Reading a binding surface through single and grouped replacements: a nanobody on a DUF2171 domain

The surface in question runs along one edge of a small bacterial domain. Two strand residues, F40 and H58, lie beside the helix residues D60, R80, T81 and V82, and a loop from R83 through L84, T86, Q87, P88 and L89 to D91 completes the patch. It mixes greasy side chains with exposed backbone that can hydrogen-bond. The target is the DUF2171 domain-containing protein from Oligoflexus, and the binder is a nanobody, a single antibody domain with three binding loops (CDR1 to CDR3) on a framework. Every structure and every binding outcome here comes from a structure prediction model, not an experiment. Residues are numbered sequentially along each chain as shown, not by an antibody scheme.

Target sequence: MAMDLALIKPNLLVQAKGTGPVPGLQGITVGSVDAVDGPFVKLRNNNGKNGGHYHWIHLDCVDYADDKAIYLKLTENEFRTVRLDTQPLHDH
Starting nanobody: QVQLVESGGGLVQPGGRLRLSCAASGFTSEIKYVQWYRQSPGTERELVAAILTGLGITDYGDSVKGRFTISRDNAKTTVYLEMNSLKPEDTATYYCSALTSSGNYWGRGTQVTVSS

Backbone model:
Amino acid sequence: MAMDLALIKPNLLVQAKGTGPVPGLQGITVGSVDAVDGPFVKLRNNNGKNGGHYHWIHLDCVDYADDKAIYLKLTENEFRTVRLDTQPLHDH
Amino acid sequence: QVQLVESGGGLVQPGGRLRLSCAASGFTSEIKYVQWYRQSPGTERELVAAILTGLGITDYGDSVKGRFTISRDNAKTTVYLEMNSLKPEDTATYYCSALTSSGNYWGRGTQVTVSS
């Protein structure tokens, strides 16, 4: 599925689904958008205090975006499992 | 000892097909992303195909979409690149890479030559 990449803007929050028992109240911030990087969104770490850790999540994992955030199809635990911690190479 | 070994390259006529394999050994469950790249002398390295292991999401370079397919075996130790409708411009050294939690690993490459 192709997401409109224009909606993925720098500095938007990146929210995963929570793992708690209350559906629909479960967003948890896992970082912020740095840029679109090929088929990935590059994220700055939400904490930021340990100096510039980056993660990459595939664009197919993005459910939707608004003016505040992009929202992942993934729970926080799934995000931690599938995120990349090293720059993937990609076609330009 | 962690190793990636490519195989399946060779000489093939235009319109032919080949199946490349990237066999991983010494890895456990930590490979997160496997990619095939290619490079011809005097050109930049080009992404051919990629697979995200946890989700099975695949990506392809524009020049190979519809002709190449990346997949994994059931044991998840070997990644394949099935190449169909080969063209002379597909001639290159093909490398696989594996991105893990501890770093990126590369194979030594396998040569594919498409010529009459």
């Amino acid at each position: 599925m192709a997401m409109d990449l224009a909606l993925i803007k720098p500095n938007l929050l990146v929210q995963a689904k929570g793992t708690g028992p209350v559906p629909g109240l479960q967003g948890i911030t896992v970082g912020s958008v740095d840029a679109v990087d090929g088929p990935f969104v590059k994220l700055r770490n939400n904490n930021g205090k340990n100096g510039g850790h980056y993660h990459w999540i595939h664009l197919d994992c993005v459910d939707y975006a608004d003016d505040k955030a992009i929202y992942l199809k993934l729970t926080e635990n799934e995000f931690r499992t599938v995120r990349l911690d090293t720059q993937p190479l990609h076609d330009h | 000892q962690v190793q990636l070994v490519e195989s399946g390259g060779g000489l093939v006529q235009p319109g032919g097909r080949l199946r490349l394999s990237c066999a991983a050994s010494g890895f456990t469950s930590e490979i997160k992303y496997v990619q095939w790249y290619r490079q011809s002398p005097g050109t930049e390295r080009e992404l051919v195909a990629a697979i995200l292991t946890g989700l099975g999401i695949t990506d392809y370079g524009d020049s190979v979409k519809g002709r190449f397919t990346i997949s994994r075996d059931n044991a998840k130790t070997t990644v394949y690149l099935e190449m169909n409708s080969l063209k002379p411009e597909d001639t290159a050294t093909y490398y696989c890479s594996a991105l893990t939690s501890s770093g990126n690993y590369w194979g030594r490459g396998t040569q594919v030559t498409v010529s009459s």

In the starting model, CDR1 supplies K32, Y33 and Q35. K32 hydrogen-bonds to the target's backbone at T81 and R83, Y33 packs against F40, L84 and P88, and Q35 hydrogen-bonds to the backbone of L89. CDR2 supplies L52, L55, I57 and D59, which face H58, V82 and D60. L99 of CDR3 rests on L84. Each step below alters the running best, which at first is this starting design.

Step 1 is Y33I, in CDR1. Computed Y33I vs. the running best; strongly negative for binding. Y33 packs on the target's F40, L84 and P88, while the model gives no reliable placement for I33. Isoleucine is greasy but has no aromatic ring, which may be what this pocket misses. The running best is unchanged.

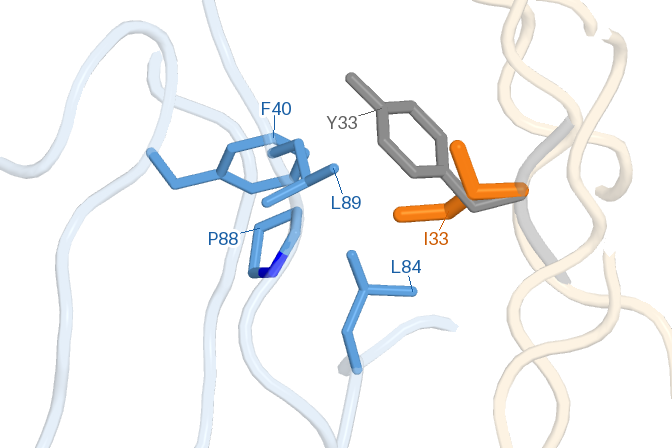
Y33I, laid onto the earlier design's pose, near target residues F40, L84, P88 and L89; the old side chain is gray, the new one orange and the target blue. Throughout, dashed lines are the polar contacts of just the one model drawn; some don't hold up in repeat predictions, and the text doesn't count them.

Step 2 pairs K32A in CDR1 with T53I in CDR2. The K32A/T53I variant is predicted to show far weaker binding than the running best. K32 holds the target's backbone at T81 and R83 and also packs on L84; T53 has no steady contact. The variant's pose is too uncertain to read. Alanine cannot make the side-chain hydrogen bonds of lysine, a likely cost, but the pairing leaves T53I's share unknown. Neither replacement is kept.

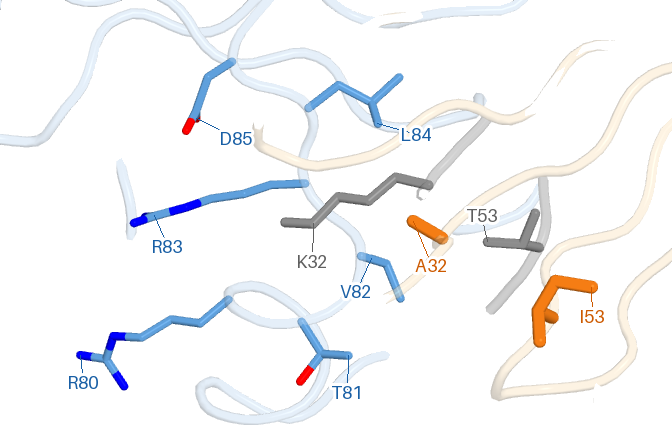
K32A and T53I beside target residues R80, T81, V82, R83, L84 and D85.

Step 3 is D59A, at the end of the CDR2 contacts. Scored the D59A variant; predicted verdict, heavily detrimental. D59 hydrogen-bonds to the side chain of the target's H58 and packs on it. Alanine has neither charge nor polar group to offer that histidine, which probably matters, though the variant has no dependable pose to confirm it. D59 stays.

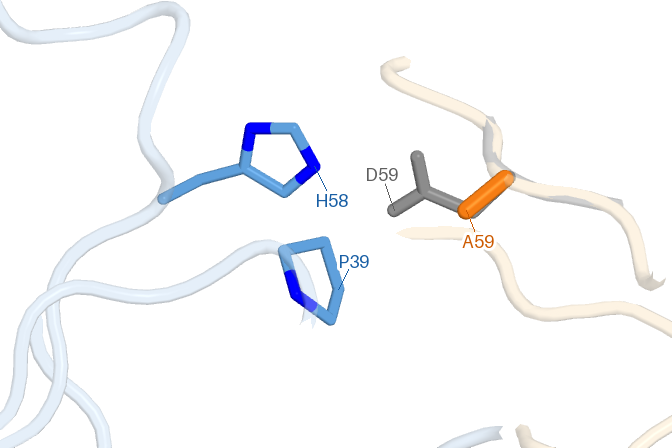
D59A, laid onto the earlier design's pose, near target residues P39 and H58.

Step 4 returns to CDR1 with K32H. Computed K32H vs. the running best; strongly negative for binding. The lysine's hydrogen bonds to the backbone of T81 and R83 are again at stake, and again no new contacts can be trusted. Histidine is polar but shorter than lysine and less reliably charged, so it may be a poor stand-in. K32 stays.

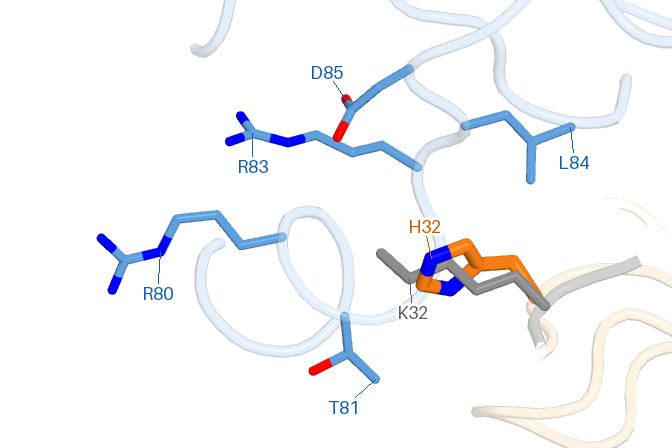
K32H beside target residues R80, T81, R83, L84 and D85.

Step 5 joins Y33I to L55F in CDR2. The Y33I/L55F variant is expected to show far weaker binding than the running best. Y33 covers F40, L84 and P88, and L55 packs on V82; the model settles on no clear arrangement for their substitutes. Y33I fared just as badly alone, so the added phenylalanine evidently does not rescue it, but its own effect cannot be read. Both are dropped.

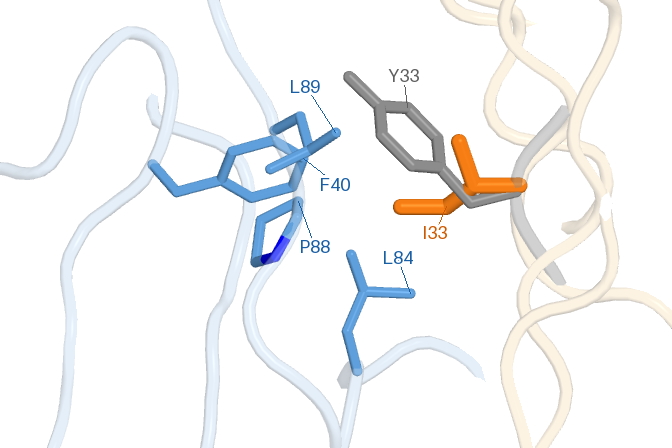
Y33I, laid onto the earlier design's pose, near target residues F40, L84, P88 and L89.

Step 6 puts G54I in CDR2 together with L99I in CDR3. Scored the G54I/L99I variant; predicted verdict, beneficial. G54 touches nothing steadily, whereas I54 packs on the target's T81. At position 99 the contact with L84 is kept and one with P88 is added. K32 also gains a hydrogen bond to the backbone of R80, while L47 and W106 in the framework lose their packing on D91 and L89. Extra greasy surface is a plausible reason for the gain, though the two replacements are not separated. Both are carried forward, and this is the new running best.

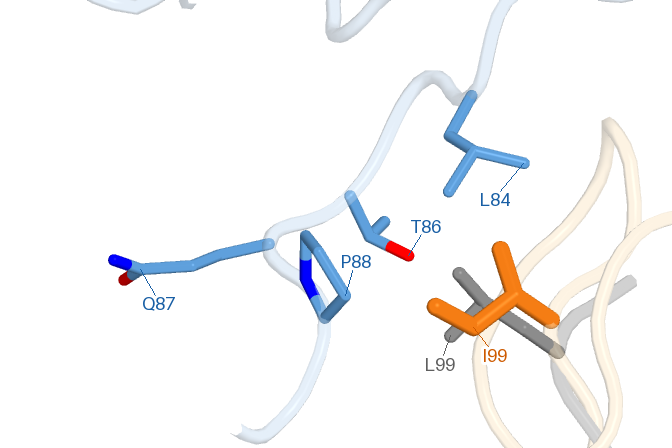
L99I beside target residues L84, T86, Q87 and P88.

Step 7 combines K32N and Y33L in CDR1 with N104K in CDR3. Computed K32N/Y33L/N104K vs. the running best; strongly negative for binding. Before the change, K32 bonds to the backbone of R80, T81 and R83, Y33 packs on F40, L84 and P88, and N104 hydrogen-bonds to T86. Afterward no contact is modelled with confidence. Three contacting residues change at once, so no single one can be blamed. None is kept.

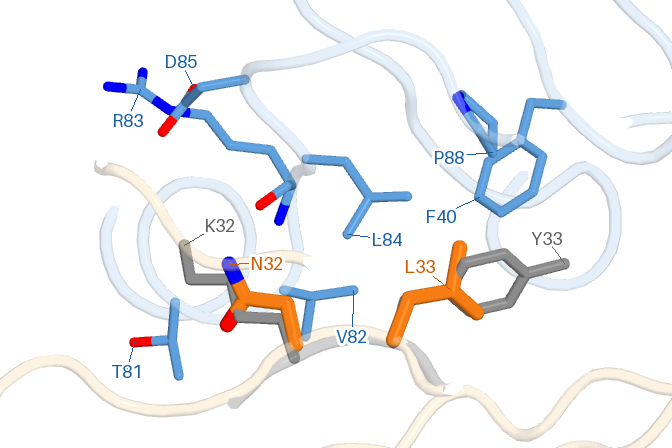
K32N and Y33L, laid onto the earlier design's pose, near target residues F40, T81, V82, R83, L84, D85 and P88.

Step 8 combines S29D in CDR1, T53I in CDR2 and I99L in CDR3, the last restoring the starting residue. The S29D/T53I/I99L variant is predicted to show stronger binding than the running best. Neither position 29 nor position 53 has a steady target contact before or after. L99 keeps L84 and P88 and adds T86. Elsewhere, L52 now reaches L84 and W106 regains L89, while K32 loses its bond to R80. The fuller contact of L99 may contribute, but the credit cannot be divided. All three are carried forward in a new running best, which still holds I54.

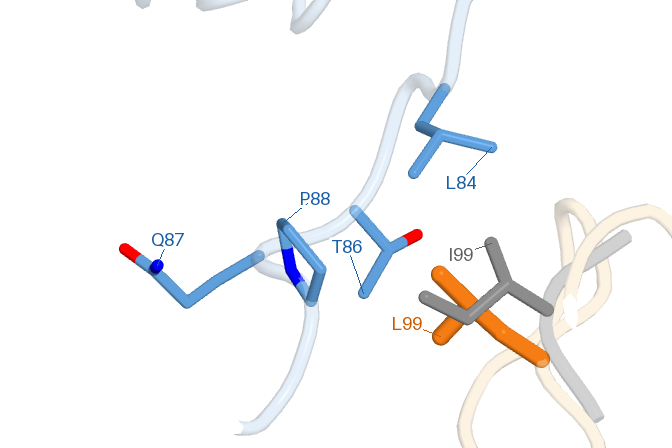
I99L beside target residues L84, T86, Q87 and P88.

Step 9 places polar residues at two greasy positions, L52D in CDR2 and L99S in CDR3. Scored the L52D/L99S variant; predicted verdict, heavily detrimental. L52 packs on F40, H58 and L84, and L99 on L84, T86 and P88; their replacements have no trustworthy pose. A charged aspartate and a small serine both suit greasy neighbors poorly, a reasonable guess at the cause, though not at which does more harm. Both leucines stay.

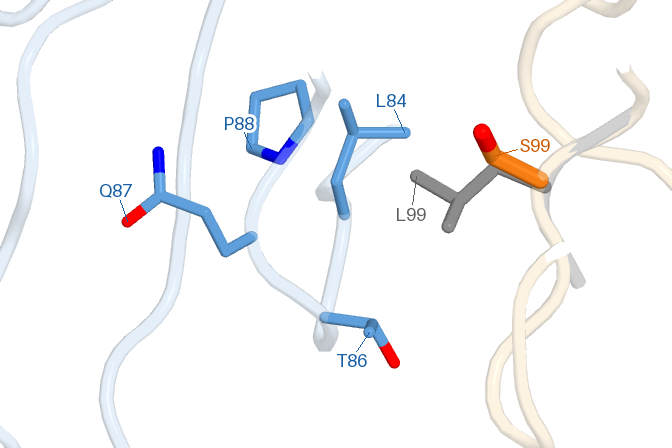
L99S, laid onto the earlier design's pose, near target residues L84, T86, Q87 and P88.

Step 10 tests K32N by itself. Computed K32N vs. the running best; strongly negative for binding. This time the contacts are legible: N32 still packs on the target's L84, but the hydrogen bonds to the backbone of T81 and R83 are gone. Y33 also loses its contact with L84, and D59 its contact with P39. Asparagine is shorter and uncharged, so it probably cannot do the lysine's job. K32 stays.

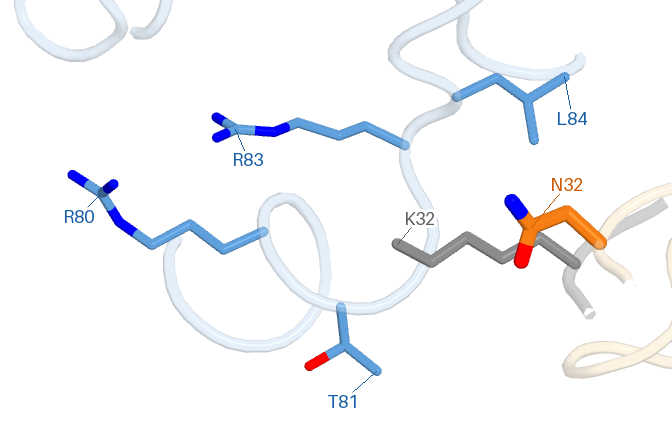
K32N beside target residues R80, T81, R83 and L84.

Step 11 changes three CDR2 residues, L52F, I57M and D59Y. The L52F/I57M/D59Y variant is expected to show far weaker binding than the running best. L52 packs on F40, H58 and L84, I57 on H58 and D60, and D59 bonds to H58; none of the new side chains is placed reliably. Tyrosine lacks the negative charge of aspartate, one possible cause among three changes. All are dropped.

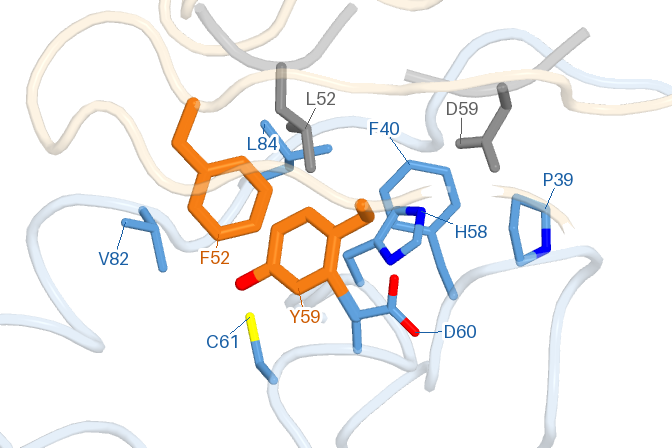
L52F and D59Y beside target residues P39, F40, H58, D60, C61, V82 and L84.

Step 12 is L52T alone. Scored the L52T variant; predicted verdict, beneficial. T52 keeps the packing on the target's F40 but gives up H58 and L84, and Y37 in the framework loses a hydrogen bond to the backbone of H90. The listed contacts shrink, so they do not explain the gain. L52T is carried forward, and the running best now has T52.

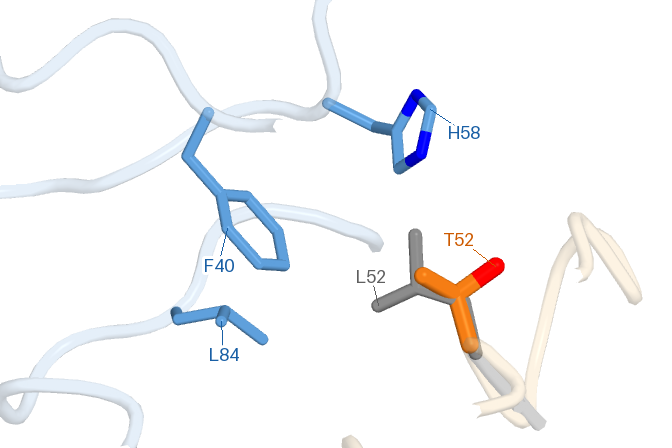
L52T beside target residues F40, H58 and L84.

Step 13 pairs I57L in CDR2 with N104V in CDR3. Computed I57L/N104V vs. the running best; negative for binding. L57 keeps the contacts with H58 and D60. N104 packs on L89, whereas V104 only grazes T86, and L99 loses its contact with Q87. The visible losses lie on the CDR3 side, which hints at N104V without proving it. I57 and N104 stay.

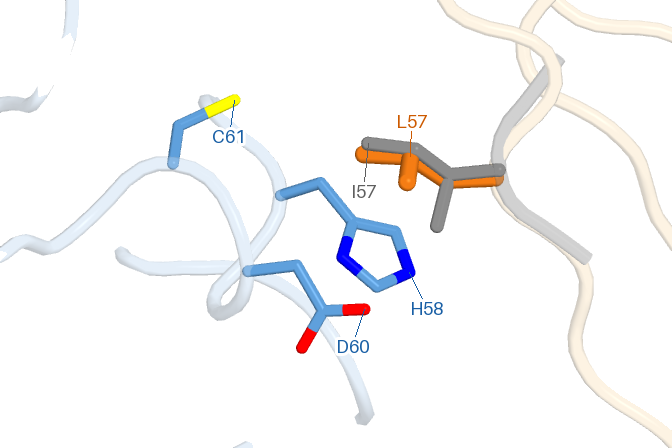
I57L beside target residues H58, D60 and C61.

Step 14 pairs Y33L in CDR1 with N104T in CDR3. The Y33L/N104T variant is predicted to show far weaker binding than the running best. L33 still packs on F40, L84 and P88, so the contact list at that position does not explain the drop. T104 trades packing on L89 for a slight touch on T86, and L99 again loses Q87. The missing aromatic ring may matter, but N104T clouds the reading. Neither is kept.

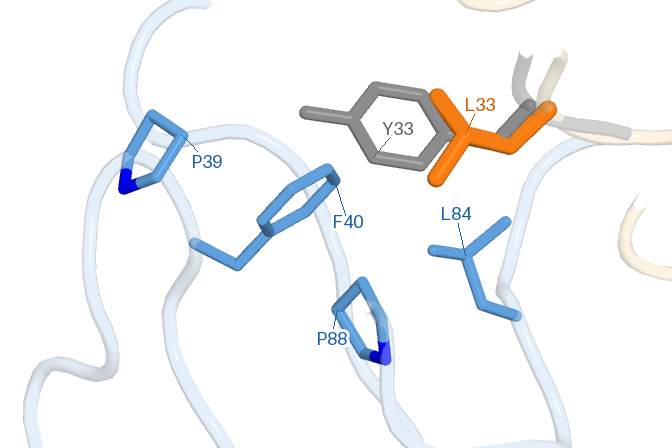
Y33L beside target residues P39, F40, L84 and P88.

Step 15 combines K32R in CDR1 with L99A and S101Q in CDR3. Scored the K32R/L99A/S101Q variant; predicted verdict, heavily detrimental. R32 keeps the hydrogen bonds to the backbone of T81 and R83 and adds R80, and Q101 gains hydrogen bonds to D85. A99, however, keeps only L84 out of L84, T86, Q87 and P88, and N104 loses L89. The small alanine probably covers too little greasy surface, though the three changes are not separated. All are dropped.

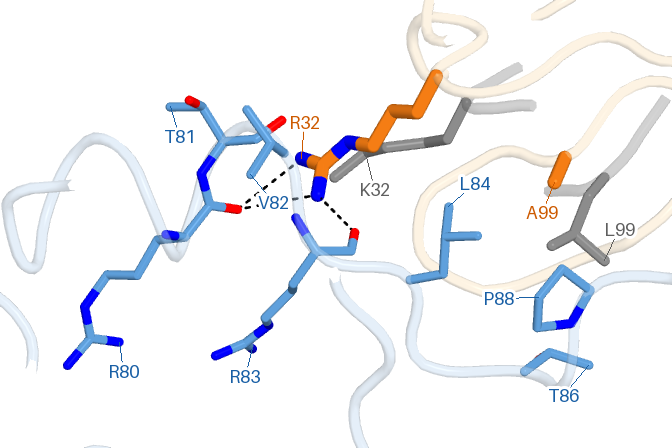
K32R and L99A beside target residues R80, T81, V82, R83, L84, T86 and P88.

Step 16 repeats D59A, now on the improved background. Computed D59A vs. the running best; strongly negative for binding. D59 hydrogen-bonds to the target's H58, and the model offers no dependable pose once it is gone. Losing that polar partner is the likely cost, as it was on the starting design. D59 stays.

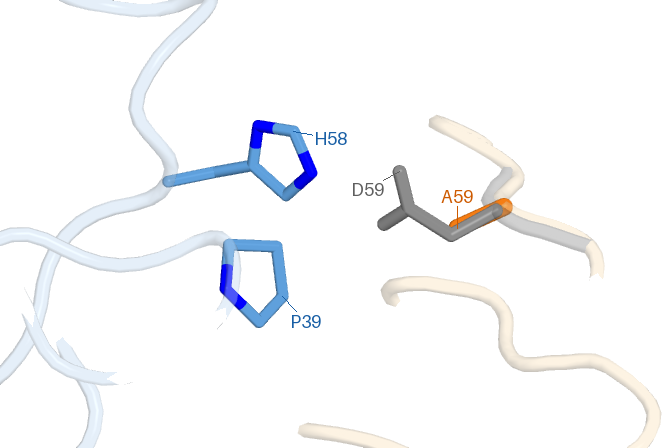
D59A, laid onto the earlier design's pose, near target residues P39 and H58.

Step 17 is I54Q in CDR2. The I54Q variant is expected to show far weaker binding than the running best. I54 packs on T81 and V82, while Q54 keeps only T81. Glutamine is polar, so it probably suits the greasy V82 less well. I54 stays.

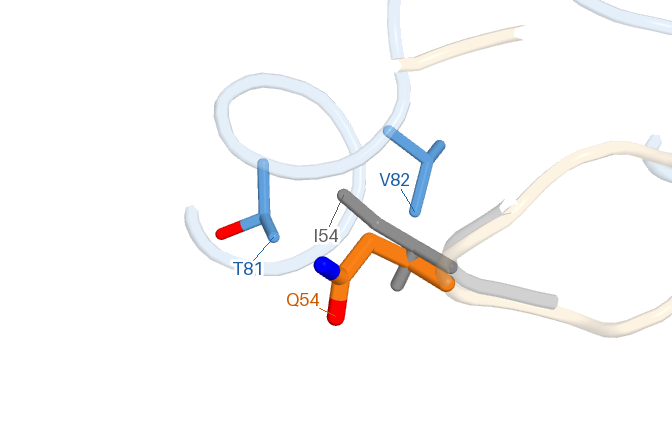
I54Q beside target residues T81 and V82.

The overall best is therefore the design from step 12, which carries S29D, L52T, T53I and G54I, with leucine back at position 99. It is predicted to bind far better than the starting design.

Best design: QVQLVESGGGLVQPGGRLRLSCAASGFTDEIKYVQWYRQSPGTERELVAAITIILGITDYGDSVKGRFTISRDNAKTTVYLEMNSLKPEDTATYYCSALTSSGNYWGRGTQVTVSS

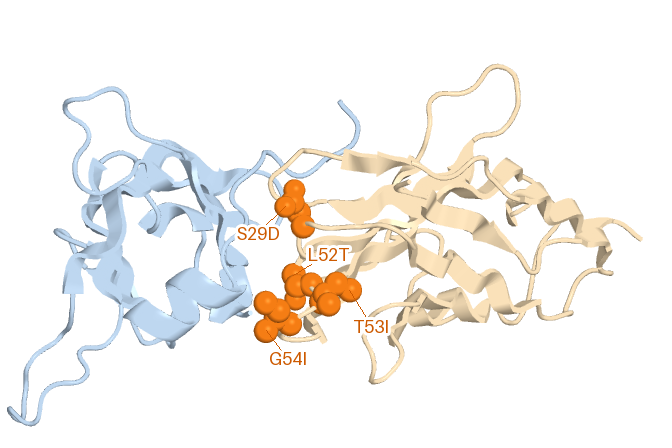
The whole complex, with the target in pale blue, the binder in pale orange, and the side chains that differ from the start as orange spheres.

What does this target want from a binder? The predictions favor a long, positively charged lysine at position 32, hydrogen-bonding to the backbone of T81 and R83; histidine and asparagine fail alone, alanine fails beside T53I, and arginine appears only among other changes. They favor an aromatic tyrosine at 33 against F40, L84 and P88, since isoleucine fails alone and leucine fails in company. They favor an acid at 59 facing H58, where alanine fails on two backgrounds.

Around these anchors, the predictions favor greasy side chains: isoleucine at 54 over T81 and V82, and leucine at 99 over L84, T86, Q87 and P88. Glutamine at 54 is best avoided, and serine or alanine at 99 looks risky, though those two were seen only in combinations. Position 52 is the exception, since threonine there outdoes leucine for reasons the contacts do not show. I57 and N104 are best left alone until their replacements are tested singly, and the separate contributions of S29D and T53I remain open.